Student: The target is the bacterial divalent-cation tolerance protein CutA: MSPTASTQEVVTLLTAAPGMEEAKRIARSLVSERLAACANVIPGVLSVYWWEGQVQEEQEAMLVIKTTAAQVNALETRLVELHPYDVPELLSIPVTGGHPPYIAWVSSEVGG

The starting binder is a nanobody, numbered sequentially along its chain: DVQLVESGGGLVQPGGSLRLSCAASGRTLIDYAMGWFRQAPGKAREFVVAIKRNGITYDAVSLEGRFTISRDNAKNTVYLQINSLRPEDTAVYYCASGSPYNRGPVYSESTYKYWGQGTLVTVSS

Predicted starting complex, target first:
């Protein structure tokens, strides 16, 4: 029986950076190093969170990063190295479906 | 009560090297981000280098890798190794320790809750 059904799953990672300059730097590094096929950079994110007994509000930029399950551990390691936060937001979300040519493209572009 | 005490500053010649120390009391440094900042006469204080609690370092690109942070957990001490010293490195160097749960970038002063009194490094003056 062939294991063709699930061996190269696409994974989306989410992280927030302090601003567009840092977000663009991280995105360019991950893509150029072939750890991610694509990273969307979203400016103008208002982050609301509890910190030291108070609700805080900060402006950030969000990255939506597309890679594969095979690459995700290496990507996470590299992202932590690049990220200026001590404890960066880093959430991994499996992709349960999508447009097949796009899914194939993601798998073909990482690992190079 | 958290205290950070820098030492090791002094007069050095250009091209030389110097190692600064930051001894901490009142907290265990491995659990916090630690940073080095410096303030030259008449200038704003600027970021030099930091070490995250997981041991990964972040340094100012403009300093060209001449500044290295390290940590000795047994001595609860953080070090700054400064190589290839230049006259523009003349400054008071400050050690800083982050908040318990840090949500800001390690290169920002606002990320750090506790600060030392500083140690002066003078290059060829």
């Amino acid at each position: 029986m062939s294991p063709t059904a699930s061996t190269q799953e696409v994974v989306t990672l989410l992280t927030a950076a302090p601003g567009m300059e840092e977000a663009k730097r991280i995105a360019r590094s991950l893509v150029s190093e072939r750890l991610a096929a694509c990273a969307n950079v979203i400016p103008g994110v208002l982050s609301v969170y509890w910190w030291e007994g108070q609700v805080q509000e900060e402006q950030e930029a969000m990255l939506v990063i597309k890679t594969t399950a095979a690459q995700v551990n290496a990507l996470e390691t590299r992202l932590v190295e690049l990220h200026p936060y001590d404890v960066p937001e880093l959430l991994s979300i499996p992709v349960t479906g999508g447009h097949p040519p796009y899914i194939a493209w993601v798998s073909s572009e990482v690992g190079g | 009560d958290v205290q950070l005490v820098e030492s090791g500053g002094g007069l050095v010649q250009p091209g030389g090297s110097l190692r600064l120390s930051c001894a901490a009391s009142g907290r265990t440094l491995i659990d916090y981000a630690m940073g080095w900042f410096r303030q030259a006469p008449g200038k704003a204080r600027e970021f030099v280098v930091a070490i995250k609690r997981n041991g990964i370092t972040y340094d100012a690109v403009s300093l060209e890798g001449r500044f290295t942070i390290s940590r000795d957990n047994a001595k609860n001490t953080v070090y700054l190794q400064i190589n290839s010293l230049r006259p523009e490195d003349t400054a008071v160097y400050y050690c800083a320790s982050g908040s318990p749960y840090n949500r800001g970038p390690v290169y920002s002063e606002s990320t750090y809750k506790y600060w030392g009194q500083g140690t002066l490094v003078t290059v060829s003056s």

Where do they meet?

Tutor: The site centers on the target's loop from H83 to V87. Nearby lie helix residues E22 and E81, and strands carrying Y49, W51, E58 and E60. The surface mixes acidic groups with aromatic rings, and the binder meets it mainly through CDR2 and CDR3. All structures and outcomes here are model predictions, untested by experiment.

Student: What does V106Y do, in the binder's CDR3?

Tutor: It scores below the starting design. V106 rests against the target's D86 and makes a backbone-to-backbone hydrogen bond with P84. Tyrosine leaves the pose uncertain, perhaps because its ring crowds that close approach.

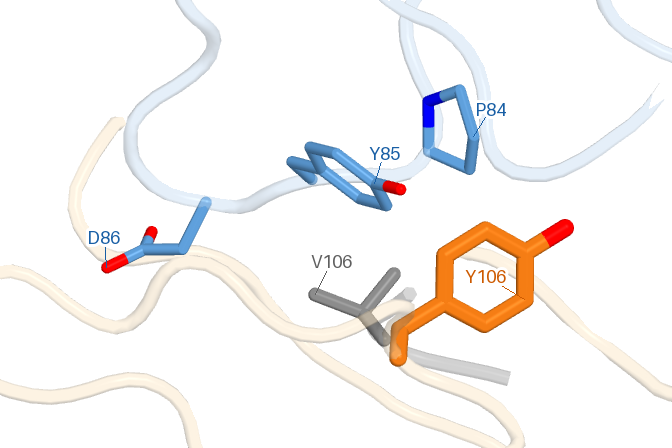
V106Y beside target P84, Y85 and D86, with the old side chain gray, the new one orange and target residues blue. Here and below, any dashes link polar atoms that lie close in one sampled model; the text follows the consensus of the predictions, so the two can differ.

Student: And Y58R, in CDR2?

Tutor: The modelled interaction gets stronger. Tyrosine hydrogen-bonds to the target's E22 and lies against P84, whereas arginine forms a salt bridge with E22. That pairing seems to outweigh the nearby positive charge of target R25 and a lost contact between binder Y101 and target V87. This becomes the working design, the base for the next step.

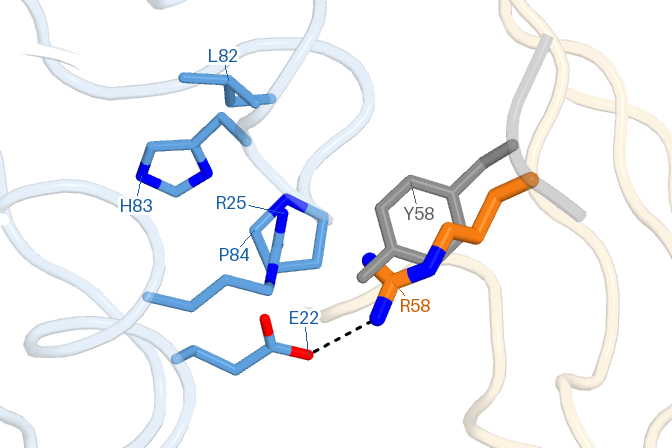
Y58R with target E22, R25 and P84.

Student: How about R53E/R103H/P105H?

Tutor: It is far inferior by the score, with no dependable pose. On the target, R53 pairs with D86, R103 pairs with E60, and P105 nestles against P18, P84 and Y85. Putting glutamate beside D86 probably causes repulsion, but the three swaps cannot be separated.

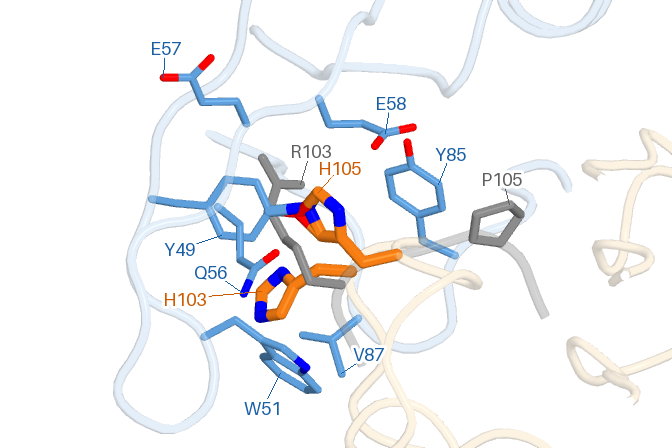
R103H and P105H, with target Y49, W51, E58 and Y85.

Student: What happens with Y107H alone?

Tutor: The modelled interaction gets much weaker, and the binder's placement becomes unreliable. Y107, in CDR3, hydrogen-bonds to the target's E22 and lies against both E22 and P84. The shorter histidine presumably cannot do both jobs.

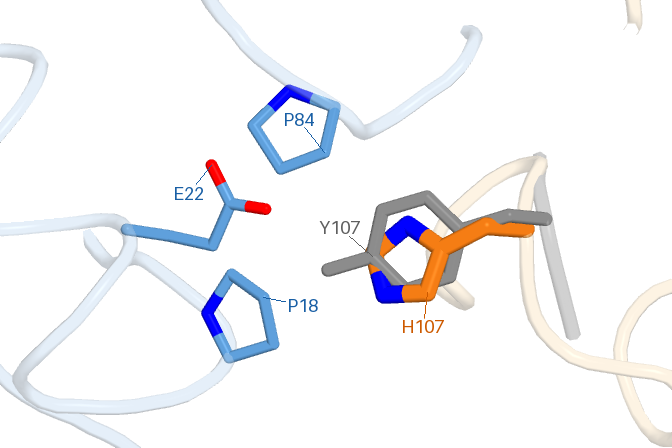
Y107H near target P18, E22 and P84.

Student: And G104L/P105R/Y107L, all in CDR3?

Tutor: That scores far below the working design, without a credible pose. G104 skims the target's P84, Y85 and D86, so leucine may lack room. Proline's rigid ring and the tyrosine hydroxyl that reaches target E22 also disappear, and any of these changes could matter.

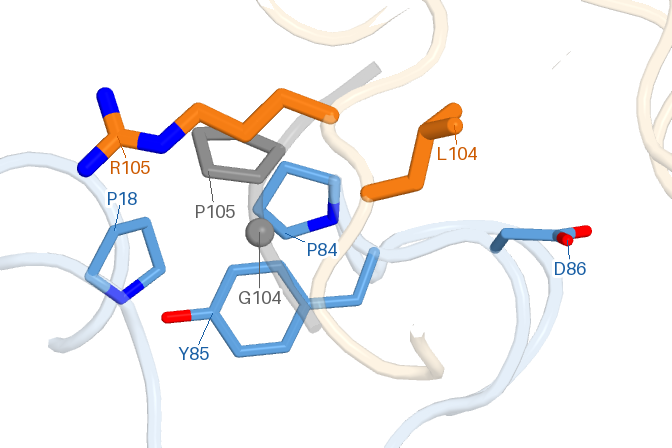
P105R and G104L beside target P18, P84, Y85 and D86.

Student: What about A33S/V106T/K113F?

Tutor: By the score it is far inferior, and no clear arrangement emerges. A33, in CDR1, touches the target's D86, V106 bonds to P84's backbone, and K113 only brushes E52. Adding hydroxyls beside the target loop might disturb the fit, but the old contacts do not explain so large a drop.

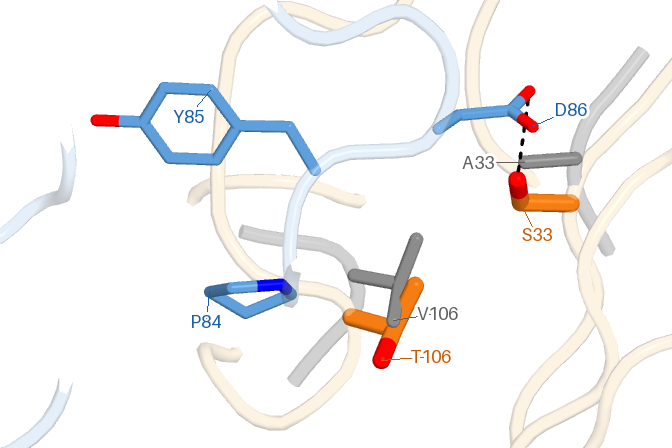
V106T and A33S near target P84, Y85 and D86.

Student: What does K52Y do in CDR2?

Tutor: It makes the modelled interaction much weaker and the pose doubtful. The binder's K52 hydrogen-bonds to the backbone of target V80, H83 and Y85. Lysine's flexible chain and charged amino tip suit a cluster of carbonyl oxygens, an arrangement tyrosine probably cannot reproduce.

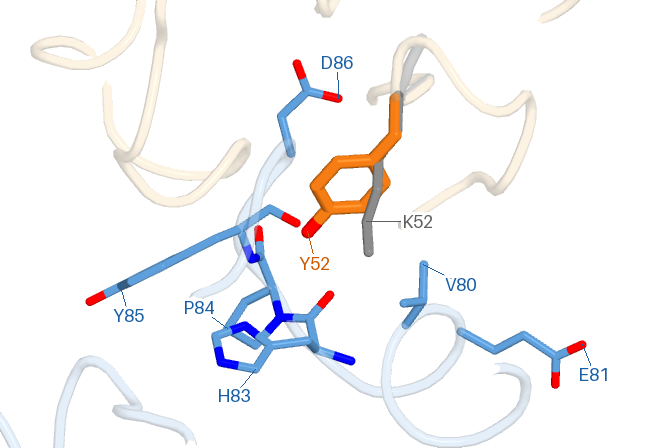
K52Y overlaid on the earlier pose, with target V80, H83, Y85 and D86.

Student: And R103A/S110R/K113N?

Tutor: It scores below the working design. Alanine at 103 keeps contact with the target's W51 but loses Y49 and the salt bridge to E60. R110 gains a bridge to target E58, where serine had no lasting contact, and position 113 still just grazes target E52. The new bridge apparently does not cover the losses.

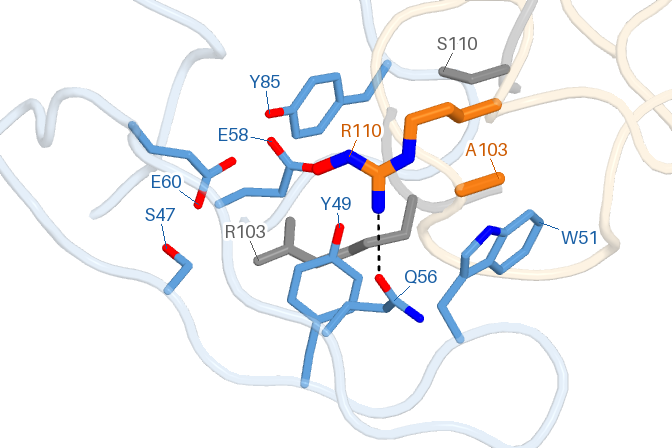
R103A and S110R with target Y49, W51, E58 and E60.

Student: How does I56H fare?

Tutor: It scores about level, so the working design keeps isoleucine. Both side chains at this CDR2 position lean on the target's E81, suggesting that the contact tolerates some change in shape and polarity.

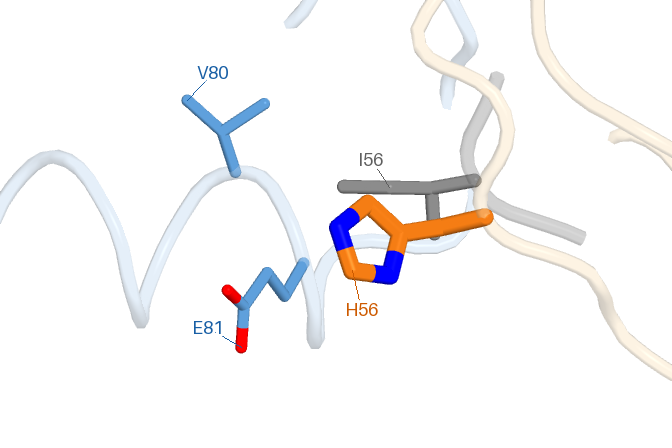
I56H beside target V80 and E81.

Student: What about P105F?

Tutor: The modelled interaction weakens sharply, leaving no trustworthy pose. Proline fits against the target's P18, P84 and Y85 while restraining the CDR3 backbone. Phenylalanine is also hydrophobic, but it is probably too large and lacks that restraint.

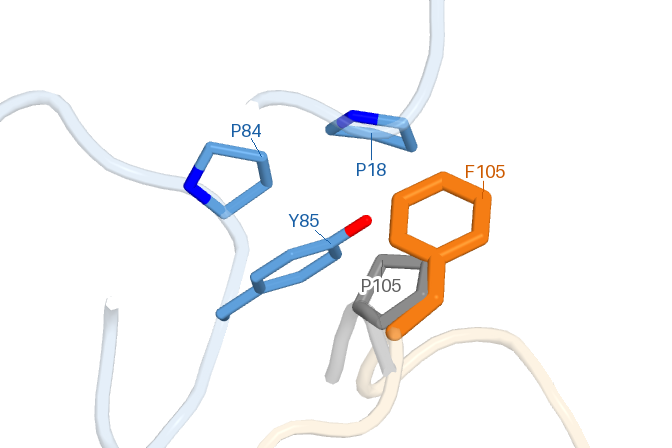
P105F against target P18, P84 and Y85.

Student: And P100S/Y101R/S108T, in CDR3?

Tutor: This is superior by the score and becomes the working design. S100 hydrogen-bonds to the target's W51, where proline made no regular contact. Y101 only grazed W51, but R101 lies against Y49 and W51 and bridges to E58 on the target. Position 108 still has no stable contact, while binder R103 gains target Y85. Arginine suits aromatic rings bordered by acids, though the credit belongs to the set.

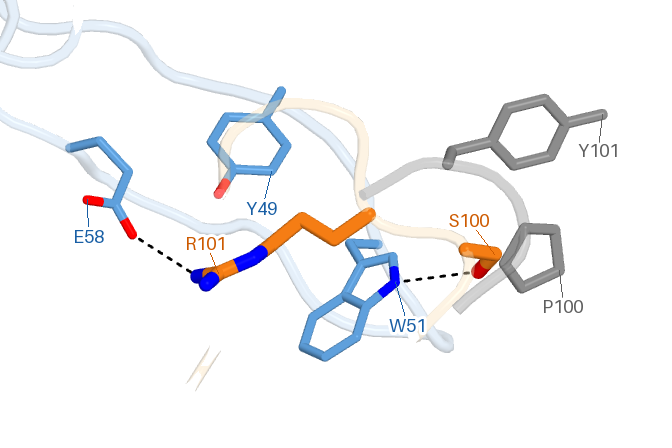
Y101R and P100S with target Y49, W51 and E58, the old binder overlaid on the new pose.

Student: What comes of R58I/R103S/Y107G?

Tutor: It scores far below the working design, and the complex is poorly defined. R58 and Y107 both hold the target's E22, while R103 now bridges to E60 and E89. The replacements lack the charge or reach for those contacts, so the losses plausibly add up.

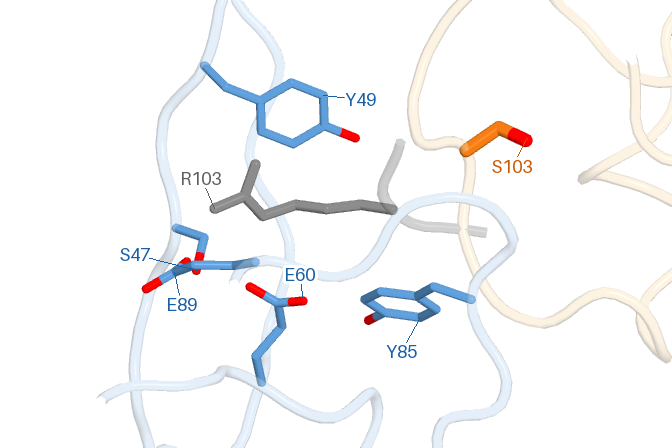
R103S overlaid on the earlier pose, with target Y49, E60, Y85 and E89.

Student: And A33S/S99D/R101Y?

Tutor: The modelled interaction gets much weaker. S33 has only a faint contact with the target's D86. S99 lay against target W51, whereas D99 puts a negative charge near target E52. Y101 keeps W51 but gives up Y49 and the E58 bridge, and S100's hydrogen bond goes too. Repulsion and lost pairing likely both contribute.

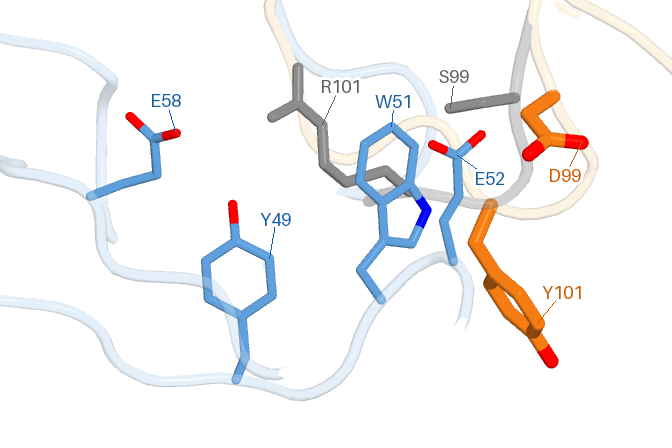
R101Y and S99D near target Y49, W51, E52 and E58.

Student: How about K52N/R103Y/Y107L?

Tutor: The score puts it far below the working design, with no convincing placement. Asparagine is probably too short for lysine's bonds to the target backbone, tyrosine cannot form salt bridges with target E60 and E89, and leucine's side chain cannot hydrogen-bond to target E22. Their separate costs are unknown.

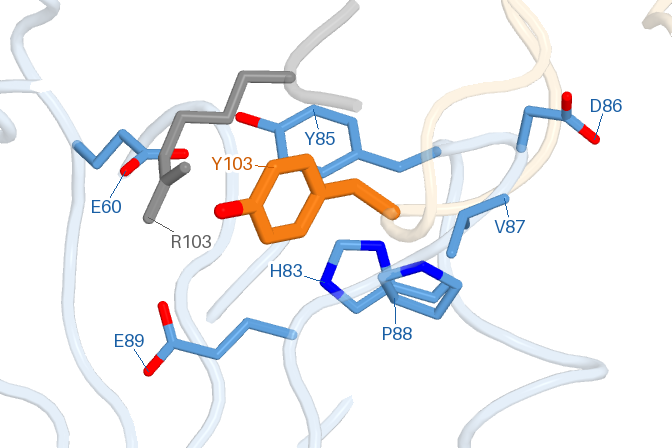
R103Y overlaid on the earlier pose, with target E60, Y85 and E89.

Student: What does R53S/R103Q/G104I give?

Tutor: The modelled interaction is essentially unchanged, and the working design stays. S53 trades the salt bridge to target D86 for a hydrogen bond and keeps the backbone bond. Q103 loses its bridges but touches target Y49, E58 and E60 and makes a backbone hydrogen bond with Y85. I104 just brushes Y85, so glycine is not essential here. Binder S99 and R101 gain hydrogen bonds while S100 loses one. Neutral polar contacts seem able to replace some charged ones.

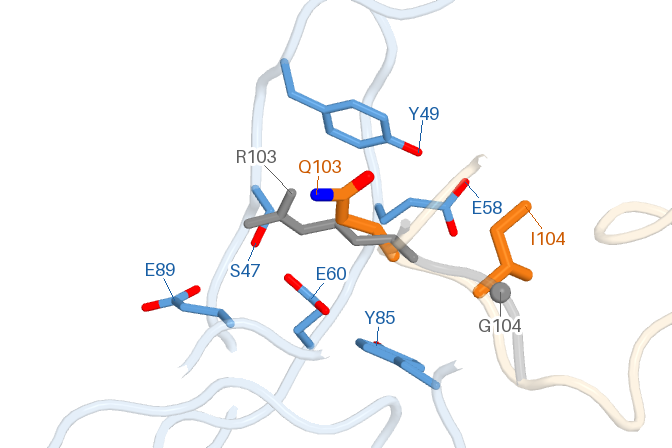
R103Q and G104I with target Y49, E58, E60 and Y85.

Student: And A33H/R53Y/Y107N?

Tutor: That is far inferior by the score, and the pose is unresolved. A33 and R53 both sit against the target's D86, where two rings may not fit. Y107's contacts with target E22 and P84 are also at stake, so crowding is only one possible cause.

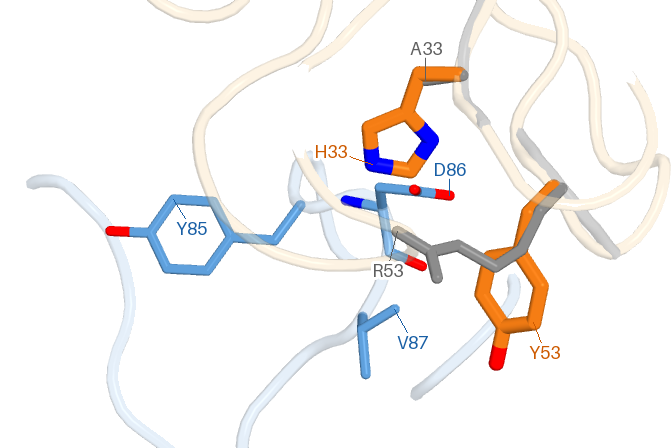
R53Y and A33H overlaid on the earlier pose, with target Y85, D86 and V87.

Student: What about N54I/R101Y/N102K?

Tutor: It scores above the working design and replaces it. Y101 moves to the target's V87, giving up arginine's contacts. K102 now lies against target W51 and bridges to E58, whereas asparagine only skimmed Y85 and V87. Position 54 remains marginally in touch with target V80. Binder R103 gains a backbone bond with target Y49 but loses Y85, and S100 loses its hydrogen bond. R101Y also appeared in a losing step, so lysine taking over the E58 pairing may be the difference, though no variant isolates it.

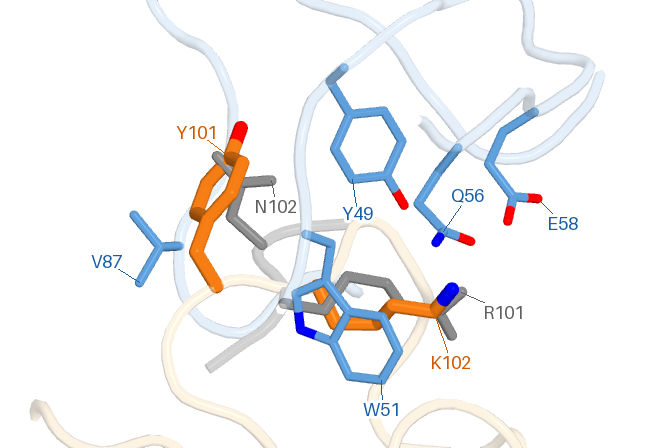
R101Y and N102K with target W51, E58 and V87.

Student: And K52A/S99E/Y107S?

Tutor: The modelled interaction gets far weaker, with no reliable binding geometry. Alanine removes the amino group that reaches the target backbone, and serine removes the ring spanning target E22 and P84. Glutamate at 99, beside target W51, may also be repelled by the acidic surroundings.

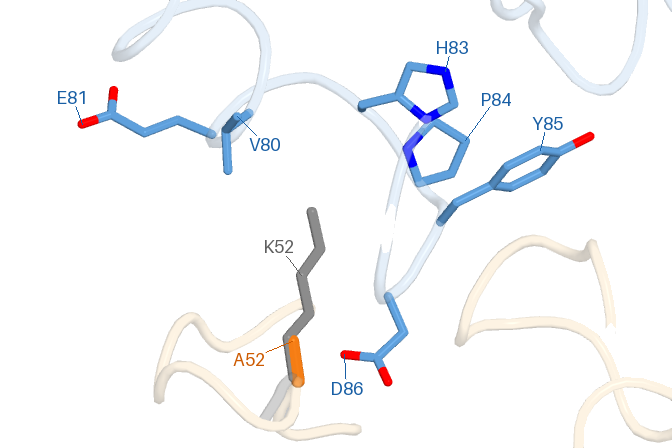
K52A overlaid on the earlier pose, with target V80, H83, Y85 and D86.

Student: What happens with P105W?

Tutor: It scores far below the working design, and the binder finds no settled position. Proline rests against the target's P18 and Y85. As with phenylalanine, a large ring probably overfills that space or alters the loop's shape.

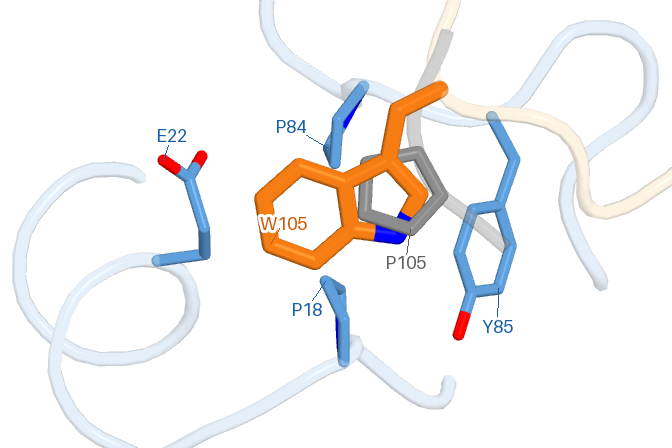
P105W near target P18, P84 and Y85.

Student: Which design comes out best overall?

Tutor: The one carrying N54I/Y58R/P100S/N102K/S108T, with tyrosine restored at 101. It scores far above the start and has a confidently predicted interface: DVQLVESGGGLVQPGGSLRLSCAASGRTLIDYAMGWFRQAPGKAREFVVAIKRIGITRDAVSLEGRFTISRDNAKNTVYLQINSLRPEDTAVYYCASGSSYKRGPVYTESTYKYWGQGTLVTVSS

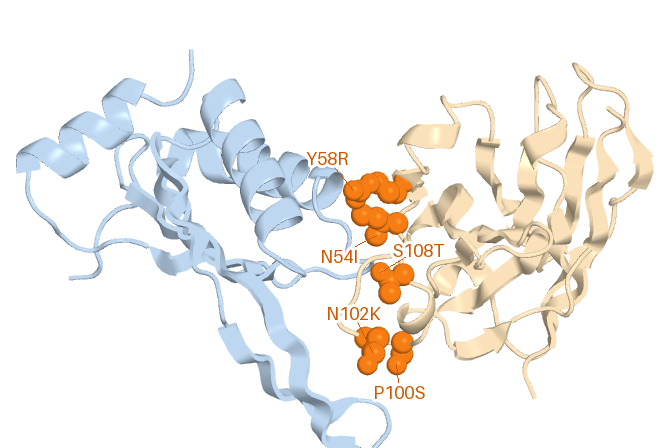
The final complex, target pale blue and binder pale orange, with side chains that differ from the start as orange spheres.

Student: So what does this target want from a binder?

Tutor: The predictions favor a close fit around the target loop: lysine at binder position 52 for the backbone carbonyls, compact proline at 105, valine at 106, and tyrosine at 107 spanning target E22 and P84.

Around that core, they favor positive side chains facing acids: binder R58 for target E22, R101 or K102 for target E58, R53 for D86, and R103 for E60 and E89. Serine at 53 and glutamine at 103 are tolerated in one combination, as is histidine alone at 56.

They disfavor aromatic replacements at 52, 105 and 106, and loss of the tyrosine at 107. Acidic side chains at 53 or 99 also look best avoided, although that evidence comes only from combined swaps.